# Nanobody variants against a NIPSNAP family protein from Serratia ficaria

An arginine projects from a helix of this Serratia ficaria NIPSNAP family protein, beside a hydrophobic patch of aromatic and isoleucine side chains. A 125-residue nanobody was modelled against that site. All structures and binding effects described here were computed, and none was measured.

Target sequence: MSRVIEVLQYTLKPGSGAAFHDIMKNQSVPLHQKSGVNILRFGNSLHDPDSYYLVRSFLNSSEMESQLAQFYADACWREGPRGAIINMISESHRVVILGDSLT

Starting nanobody: EVQLVESGGGLVQPGGSLRLSCAASGFTSKKYATAWFRQAPGKEREGVSGIHSIFGETYYADSVKGRFTISSDNAKNTVYLQMNSLRPEDTAVYYCARVVDSTGYSLRPSDYTYWGKGTLVTVSS

In silico complex, binder last:
Amino acid sequence: MSRVIEVLQYTLKPGSGAAFHDIMKNQSVPLHQKSGVNILRFGNSLHDPDSYYLVRSFLNSSEMESQLAQFYADACWREGPRGAIINMISESHRVVILGDSLT
Amino acid sequence: EVQLVESGGGLVQPGGSLRLSCAASGFTSKKYATAWFRQAPGKEREGVSGIHSIFGETYYADSVKGRFTISSDNAKNTVYLQMNSLRPEDTAVYYCARVVDSTGYSLRPSDYTYWGKGTLVTVSS
């Protein structure tokens, strides 16, 4: 059964791309790793540093919903990078695809 | 013009269920928190549950945890409150409220800018 891939695009406040990446790299990504949430790729878009991508992988849709709910409810997230991350996000777009779509 | 419209209130027996809807229109921001508040006669307005738009995080007052579930349908611009195992003390006017461009997950009424007119929920045998 194919894995499920979540592809996120964040439109960031103008000029915040570098600061956002620092928080992602130093705080958010390590928290994902500790929680067992699999990040495939993350970073600033080549065309616009204030356009940010995050690609996560899950066993299936049910695991995606469960793992993300647990991750975002955790105190390490809510008392850690959450505020700064949401403050820099102007807009978020989400698509969910089958892992086979990438191969 | 921005608008929040509640629906789904009514009379229900203890132990019953109701689903409230909050339809939002006219809002342009994609970053916001939506919350349900309630006010019983003679009481202060109190927070019930909220949901944030960016990551879909939910939060609940202790008195409703395990009985109420908040959710959203972004395609319909609607936030729902599923209320199960209702008790007489849940009787109140329920209000939908929203604050835009916020990181908050507060259940304090003063943190919210926009308010609906409310929908009455009566839990009575």

Numbering runs sequentially along each chain and follows no antibody scheme. At the start, the binder's CDR2 covered the hydrophobic patch, CDR1 reached target I86, N87, I89 and E91, and CDR3 lay by the arginine, target R82. Every replacement was made in the binder. Each variant was compared with the parent, the best design up to that point, and was carried forward only if it surpassed it.

## 1. I54->F + F55->L

With I54->F + F55->L in CDR2, the nanobody was predicted to bind much worse. F54 kept the isoleucine's contacts with target I86 and I89 and extended to S90, E91 and S92. L55 stayed in the hydrophobic patch, adding backbone hydrogen bonds to target R56 and Y72. Elsewhere, binder K31 lost its hydrogen bond to target N87, and binder T58 its bond to target R78. The binder may have shifted, but neither replacement could be blamed separately.

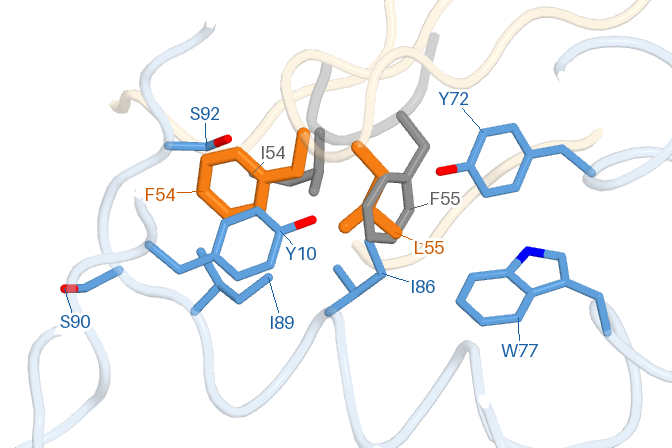
I54->F + F55->L near target Y72, W77, I86 and I89, with old side chains in gray, new ones in orange and target residues in blue. Dashes in these pictures mark polar contacts in a single prediction; only those that persist from model to model count as bonds in the text.

## 2. F55->R

F55->R was predicted to be severely damaging. The phenylalanine had rested among target Y10, Y72, W77, I85 and I86, whereas the arginine variant could not be placed reliably. Burying a charge among those largely nonpolar groups was probably too costly.

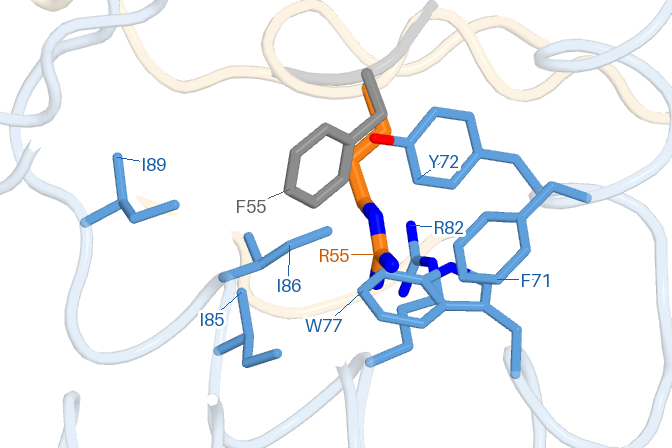
F55->R laid onto the parent's pose, near target Y72, W77, I85 and I86.

## 3. G104->D

The modelled interface deteriorated with G104->D in CDR3. The glycine had only grazed target R82, and the aspartate found no lasting partner despite that nearby positive charge. Binder T58 also lost its backbone hydrogen bond to target R78, though the contacts left the cause of the decline uncertain.

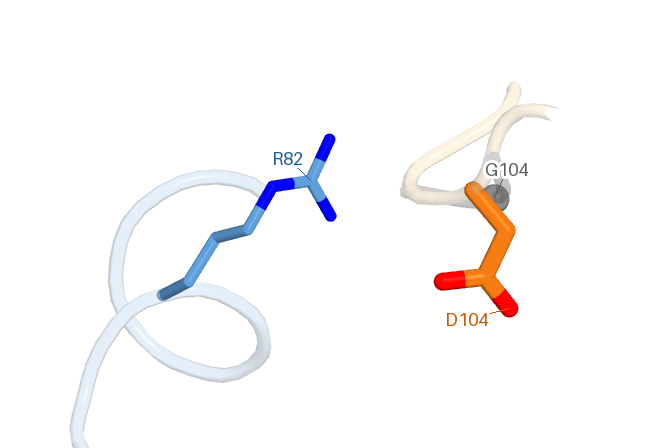
G104->D beside target R82.

## 4. E57->Y

The E57->Y variant was predicted to bind far worse and had no dependable pose. The glutamate had formed a salt bridge with target R82, hydrogen-bonded to W77 and leaned against Y72. A bulky, neutral ring could not supply that charge pairing, which likely mattered.

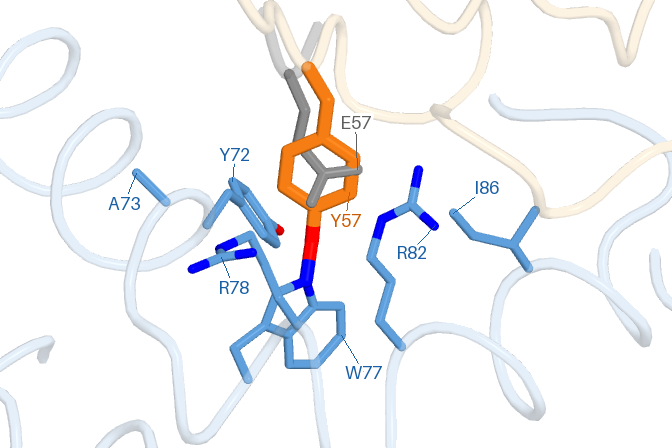
E57->Y near target Y72, W77 and R82.

## 5. G56->R + E57->D

G56->R + E57->D was predicted to be advantageous, and this variant became the parent. Binder R56, like the glycine before it, made no persistent contact. The shorter D57 kept the salt bridge to target R82 but no longer reached Y72 or W77. Those two contacts thus appeared dispensable, although nothing in the contacts explained the gain or assigned it to one replacement.

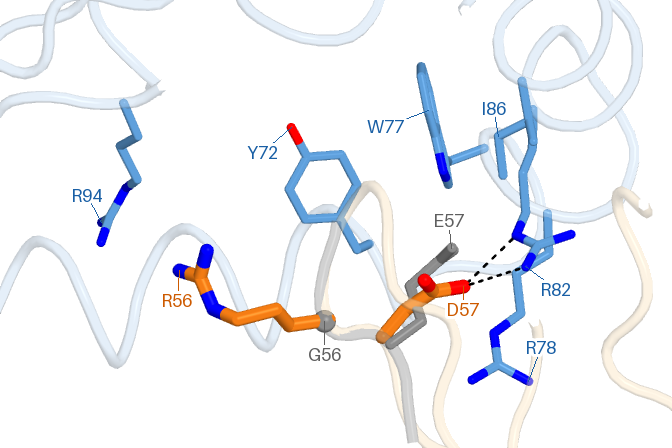
G56->R + E57->D near target Y72, W77, R82 and R94.

## 6. T103->V

T103->V in CDR3 was predicted to be tolerated, with no gain, so threonine stayed. The similarly shaped valine still touched target I86 and N87, though not G83. The hydrogen bond to target R82 involved backbone and survived, suggesting that the threonine hydroxyl was not essential.

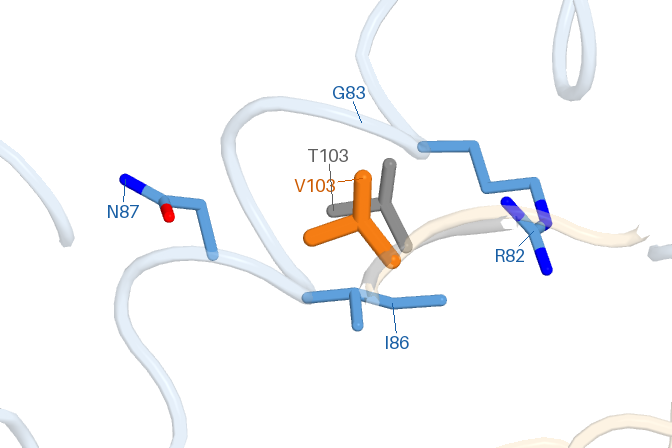
T103->V beside target R82, G83, I86 and N87.

## 7. D57->W

After D57->W, the modelled interface deteriorated sharply, and no convincing arrangement of the two chains emerged. The replacement removed the acid that had paired with target R82. As with tyrosine, lost charge and added bulk could both have contributed.

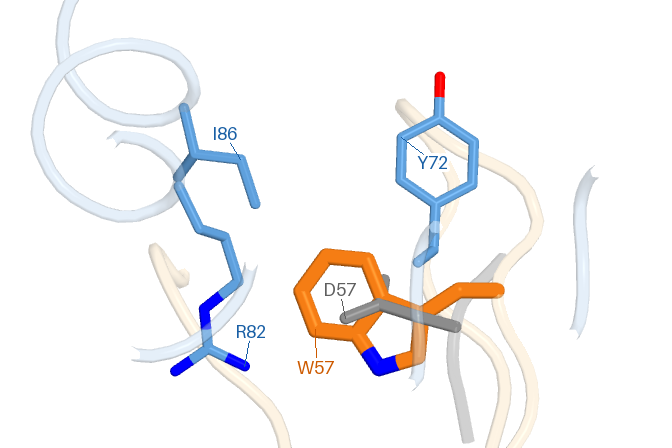
D57->W near target Y72, R82 and I86.

## 8. K31->Y

K31->Y in CDR1 was predicted to be highly damaging, leaving the binder's position uncertain. The lysine had sat near the like charge of target K13, but it had also hydrogen-bonded to the backbone of target I86, N87 and I89. An ammonium group suits the carbonyls exposed at a helix end, and that benefit plausibly outweighed the repulsion.

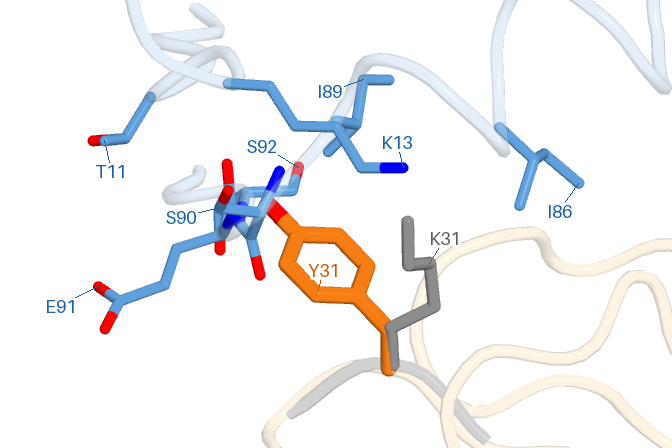
K31->Y laid onto the parent's pose, near target K13, I86 and I89.

## 9. F55->Y

The nanobody carrying F55->Y was predicted to bind much worse. Phenylalanine had nestled against target Y72, W77, I85 and I86, yet one added hydroxyl left the model without a trustworthy complex. The patch seemed to lack either room or a partner for a polar tip.

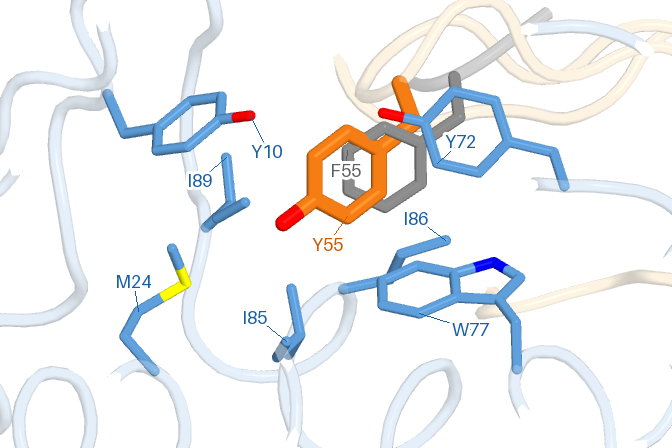
F55->Y among target Y10, Y72, W77, I85 and I86.

## 10. H52->I + I54->G

For H52->I + I54->G, the modelled interface deteriorated greatly and no clear binding mode remained. Both original CDR2 residues had touched target I86, and I54 had also covered I89. Glycine removed that nonpolar cover, a plausible cause, but the histidine replacement may have contributed too.

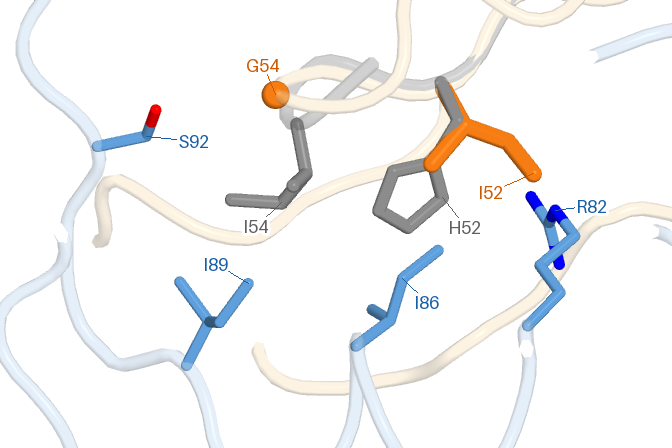
H52->I + I54->G laid onto the parent's pose, near target I86 and I89.

## 11. D57->E + S102->E

The combination D57->E + S102->E was predicted to bind worse. E57 kept the salt bridge to target R82 and regained its contacts with Y72 and W77. In CDR3, E102 lost the serine's faint contact with target I86, and neighbouring T103 moved off target G83. Extra contacts at position 57 thus did not ensure a better design, although the two effects were not separated.

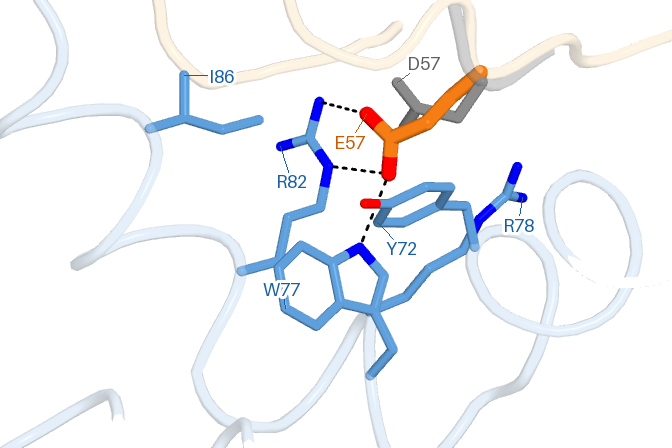
D57->E near target Y72, W77 and R82.

## 12. H52->Q + R56->D

H52->Q + R56->D left the modelled interface about as good as before, and the parent was kept. Glutamine took over the histidine's contact with target I86. Position 56 had no stable partner with either charge, hinting that its arginine had contributed little to variant 5.

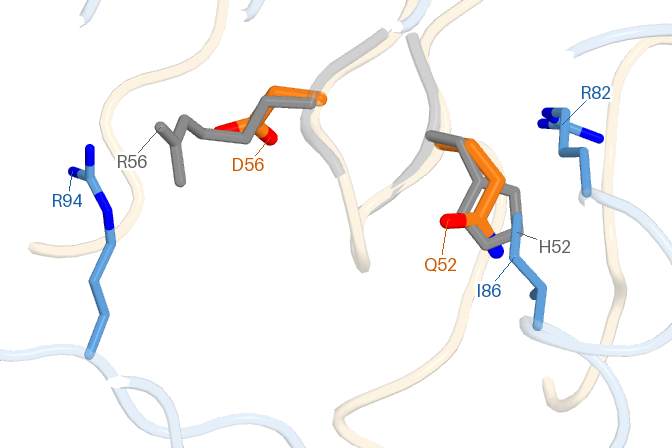
H52->Q + R56->D near target R82, I86 and R94.

## 13. T58->D + T103->L

Together, T58->D + T103->L were predicted to be strongly damaging. D58 lost the threonine's backbone hydrogen bond to target R78 and formed nothing in its place. L103 retained its backbone hydrogen bond to target R82 and touched I86 and N87, but not G83. A new hydrogen bond from binder Y105 to target R82 did not compensate, and the responsible replacement remained unidentified.

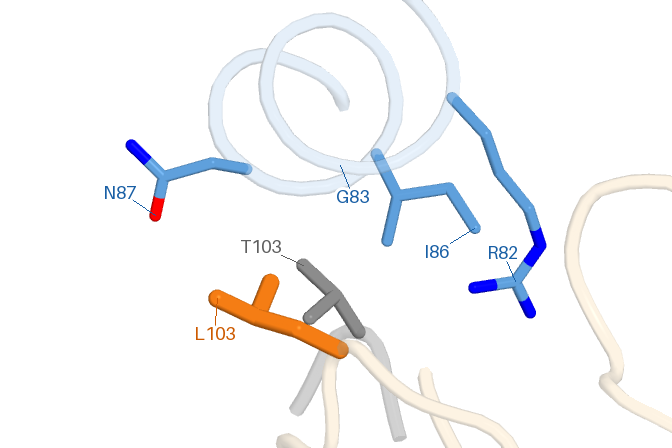
T103->L beside target R82, G83, I86 and N87.

## 14. I54->S

On its own, I54->S was predicted to make the nanobody bind far worse, with no credible pose. A small, polar serine could hardly cover target I86 and I89 as isoleucine had. This supported the idea that losing the same side chain had harmed variant 10.

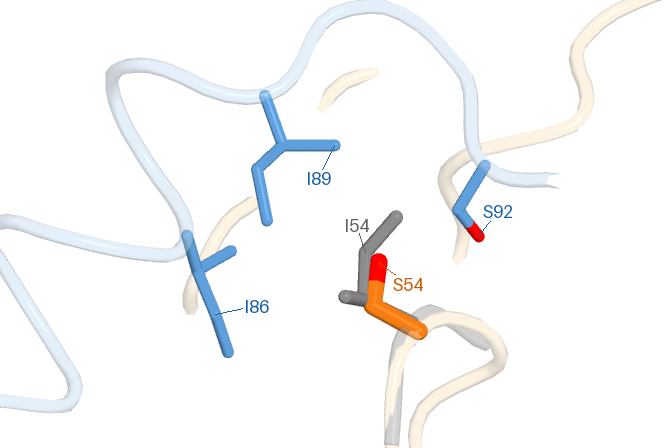
I54->S near target I86, I89 and S92.

## 15. Y105->G

The modelled interface improved with Y105->G in CDR3, giving a new parent. The tyrosine had lain against target R82, which glycine only brushed, while binder Y59 gained a hydrogen bond to that arginine. Removing the ring may have given R82 more room or let the loop settle differently.

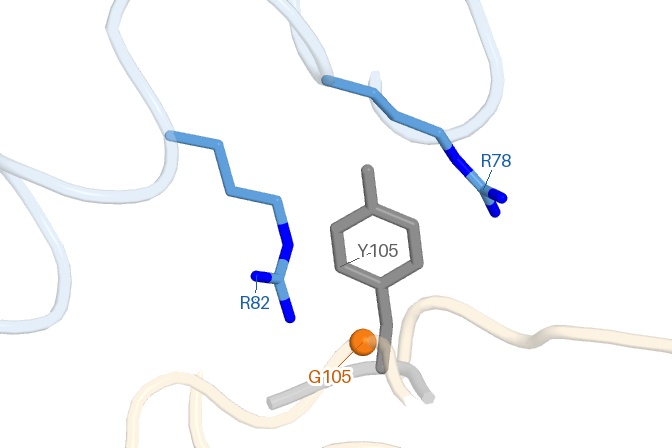
Y105->G near target R78 and R82.

## 16. R108->D

R108->D was predicted to be neutral and was not kept. Neither side chain at this CDR3 position engaged the target consistently, which probably explained why reversing the charge mattered so little.

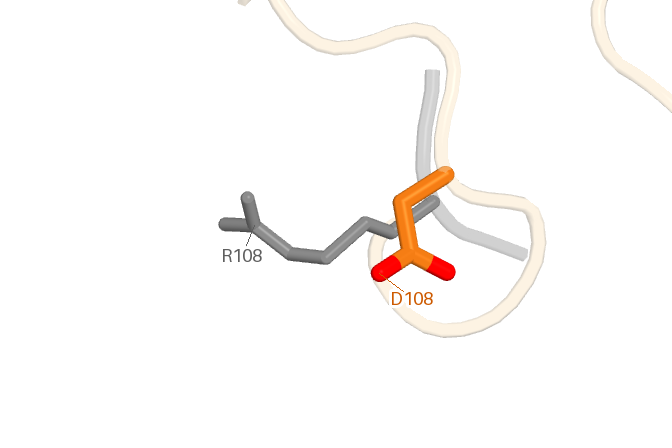
R108->D, with no target residue close enough to be drawn.

## 17. F55->L

With F55->L alone, the nanobody was predicted to bind better, and the variant became the parent. Leucine kept the contacts with target Y72, W77 and I86 and gave up I85, while binder D57 came to rest against Y72. A smaller nonpolar side chain may have let CDR2 seat more closely. The result also cast suspicion on I54->F in variant 1, although that variant had a different parent.

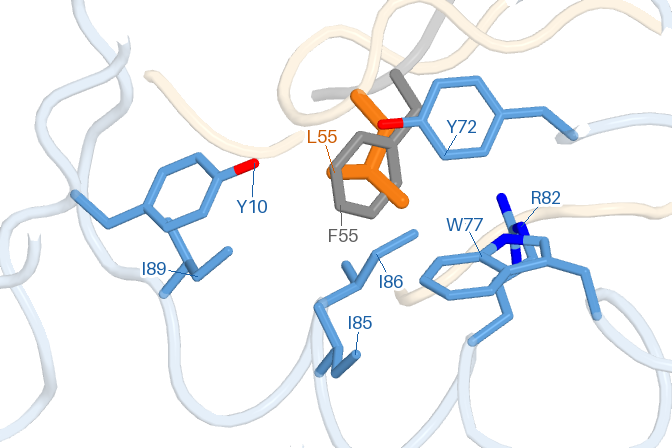
F55->L among target Y72, W77, I85 and I86.

## 18. G104->T

The modelled interface was essentially unchanged by G104->T, so glycine remained. T104 made a backbone hydrogen bond to target R82 and binder T103 picked up target N87, while binder T58 lost its bond to target R78. These changes may have cancelled out. They also suggested that glycine was not required here, and that the same lost bond was an incomplete explanation for variant 3.

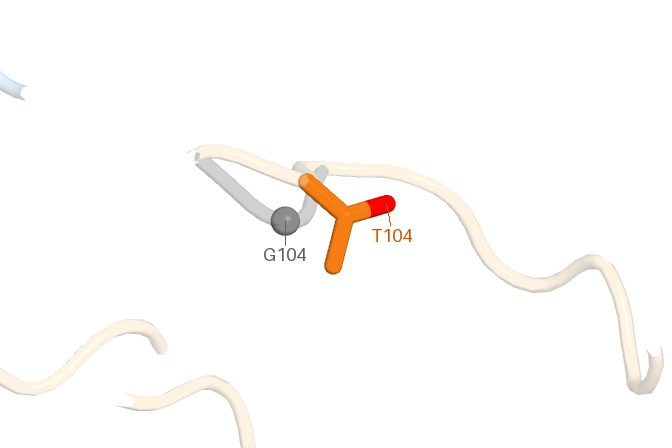
G104->T, shown without target residues because none is close enough to be drawn.

## 19. D57->W + T103->E

D57->W + T103->E was predicted to bind much worse, and the complex could not be modelled with confidence. The parent's D57 had paired with target R82 and touched Y72, while T103 had hydrogen-bonded to R82 and met G83 and I86. Tryptophan at 57 had already been very damaging alone, so little could be concluded about E103.

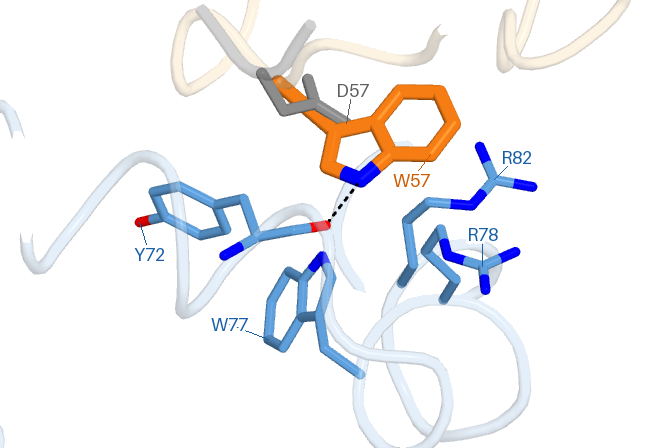
D57->W near target Y72, W77, R78 and R82.

## The final design

Variant 17 was the best overall, carrying F55->L + G56->R + E57->D + Y105->G. It was predicted to bind far better than the starting nanobody, with a confidently modelled interface. In that model, binder K30 formed a salt bridge with target E91, binder Y59 lay against target R78, and binder R56 sat near the like charge of target R94.

Final nanobody: EVQLVESGGGLVQPGGSLRLSCAASGFTSKKYATAWFRQAPGKEREGVSGIHSILRDTYYADSVKGRFTISSDNAKNTVYLQMNSLRPEDTAVYYCARVVDSTGGSLRPSDYTYWGKGTLVTVSS

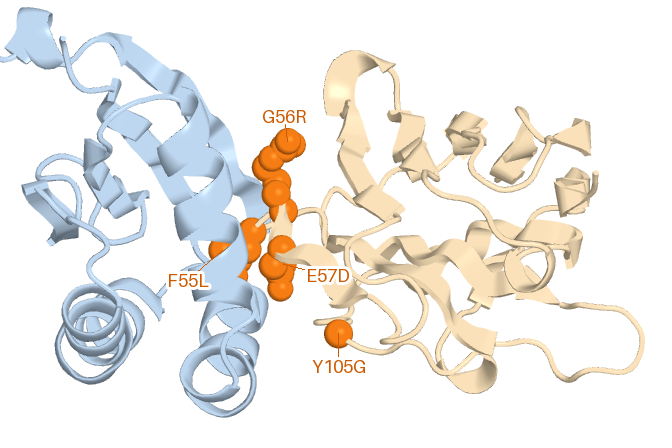
The whole final complex, with the target in pale blue, the binder in pale orange and side chains that differ from the start as orange spheres.

## What this target wants from a binder

The predictions favored a nonpolar centre in CDR2: isoleucine at binder position 54 over target I86 and I89, and leucine, ahead of phenylalanine, at 55 against target Y72, W77 and I86. Around it they favored an acid at 57 to pair with target R82, and lysine at 31 to bond with the backbone of target I86, N87 and I89. In CDR3, threonine or valine suited 103, and glycine outperformed tyrosine at 105. Positions 56 and 108 appeared permissive.

The models argued against small side chains at 54, a charged or polar tip at 55, aromatic rings at 57, tyrosine at 31 and aspartate at 104. They rewarded side chains of suitable size and chemistry more reliably than they rewarded additional contacts.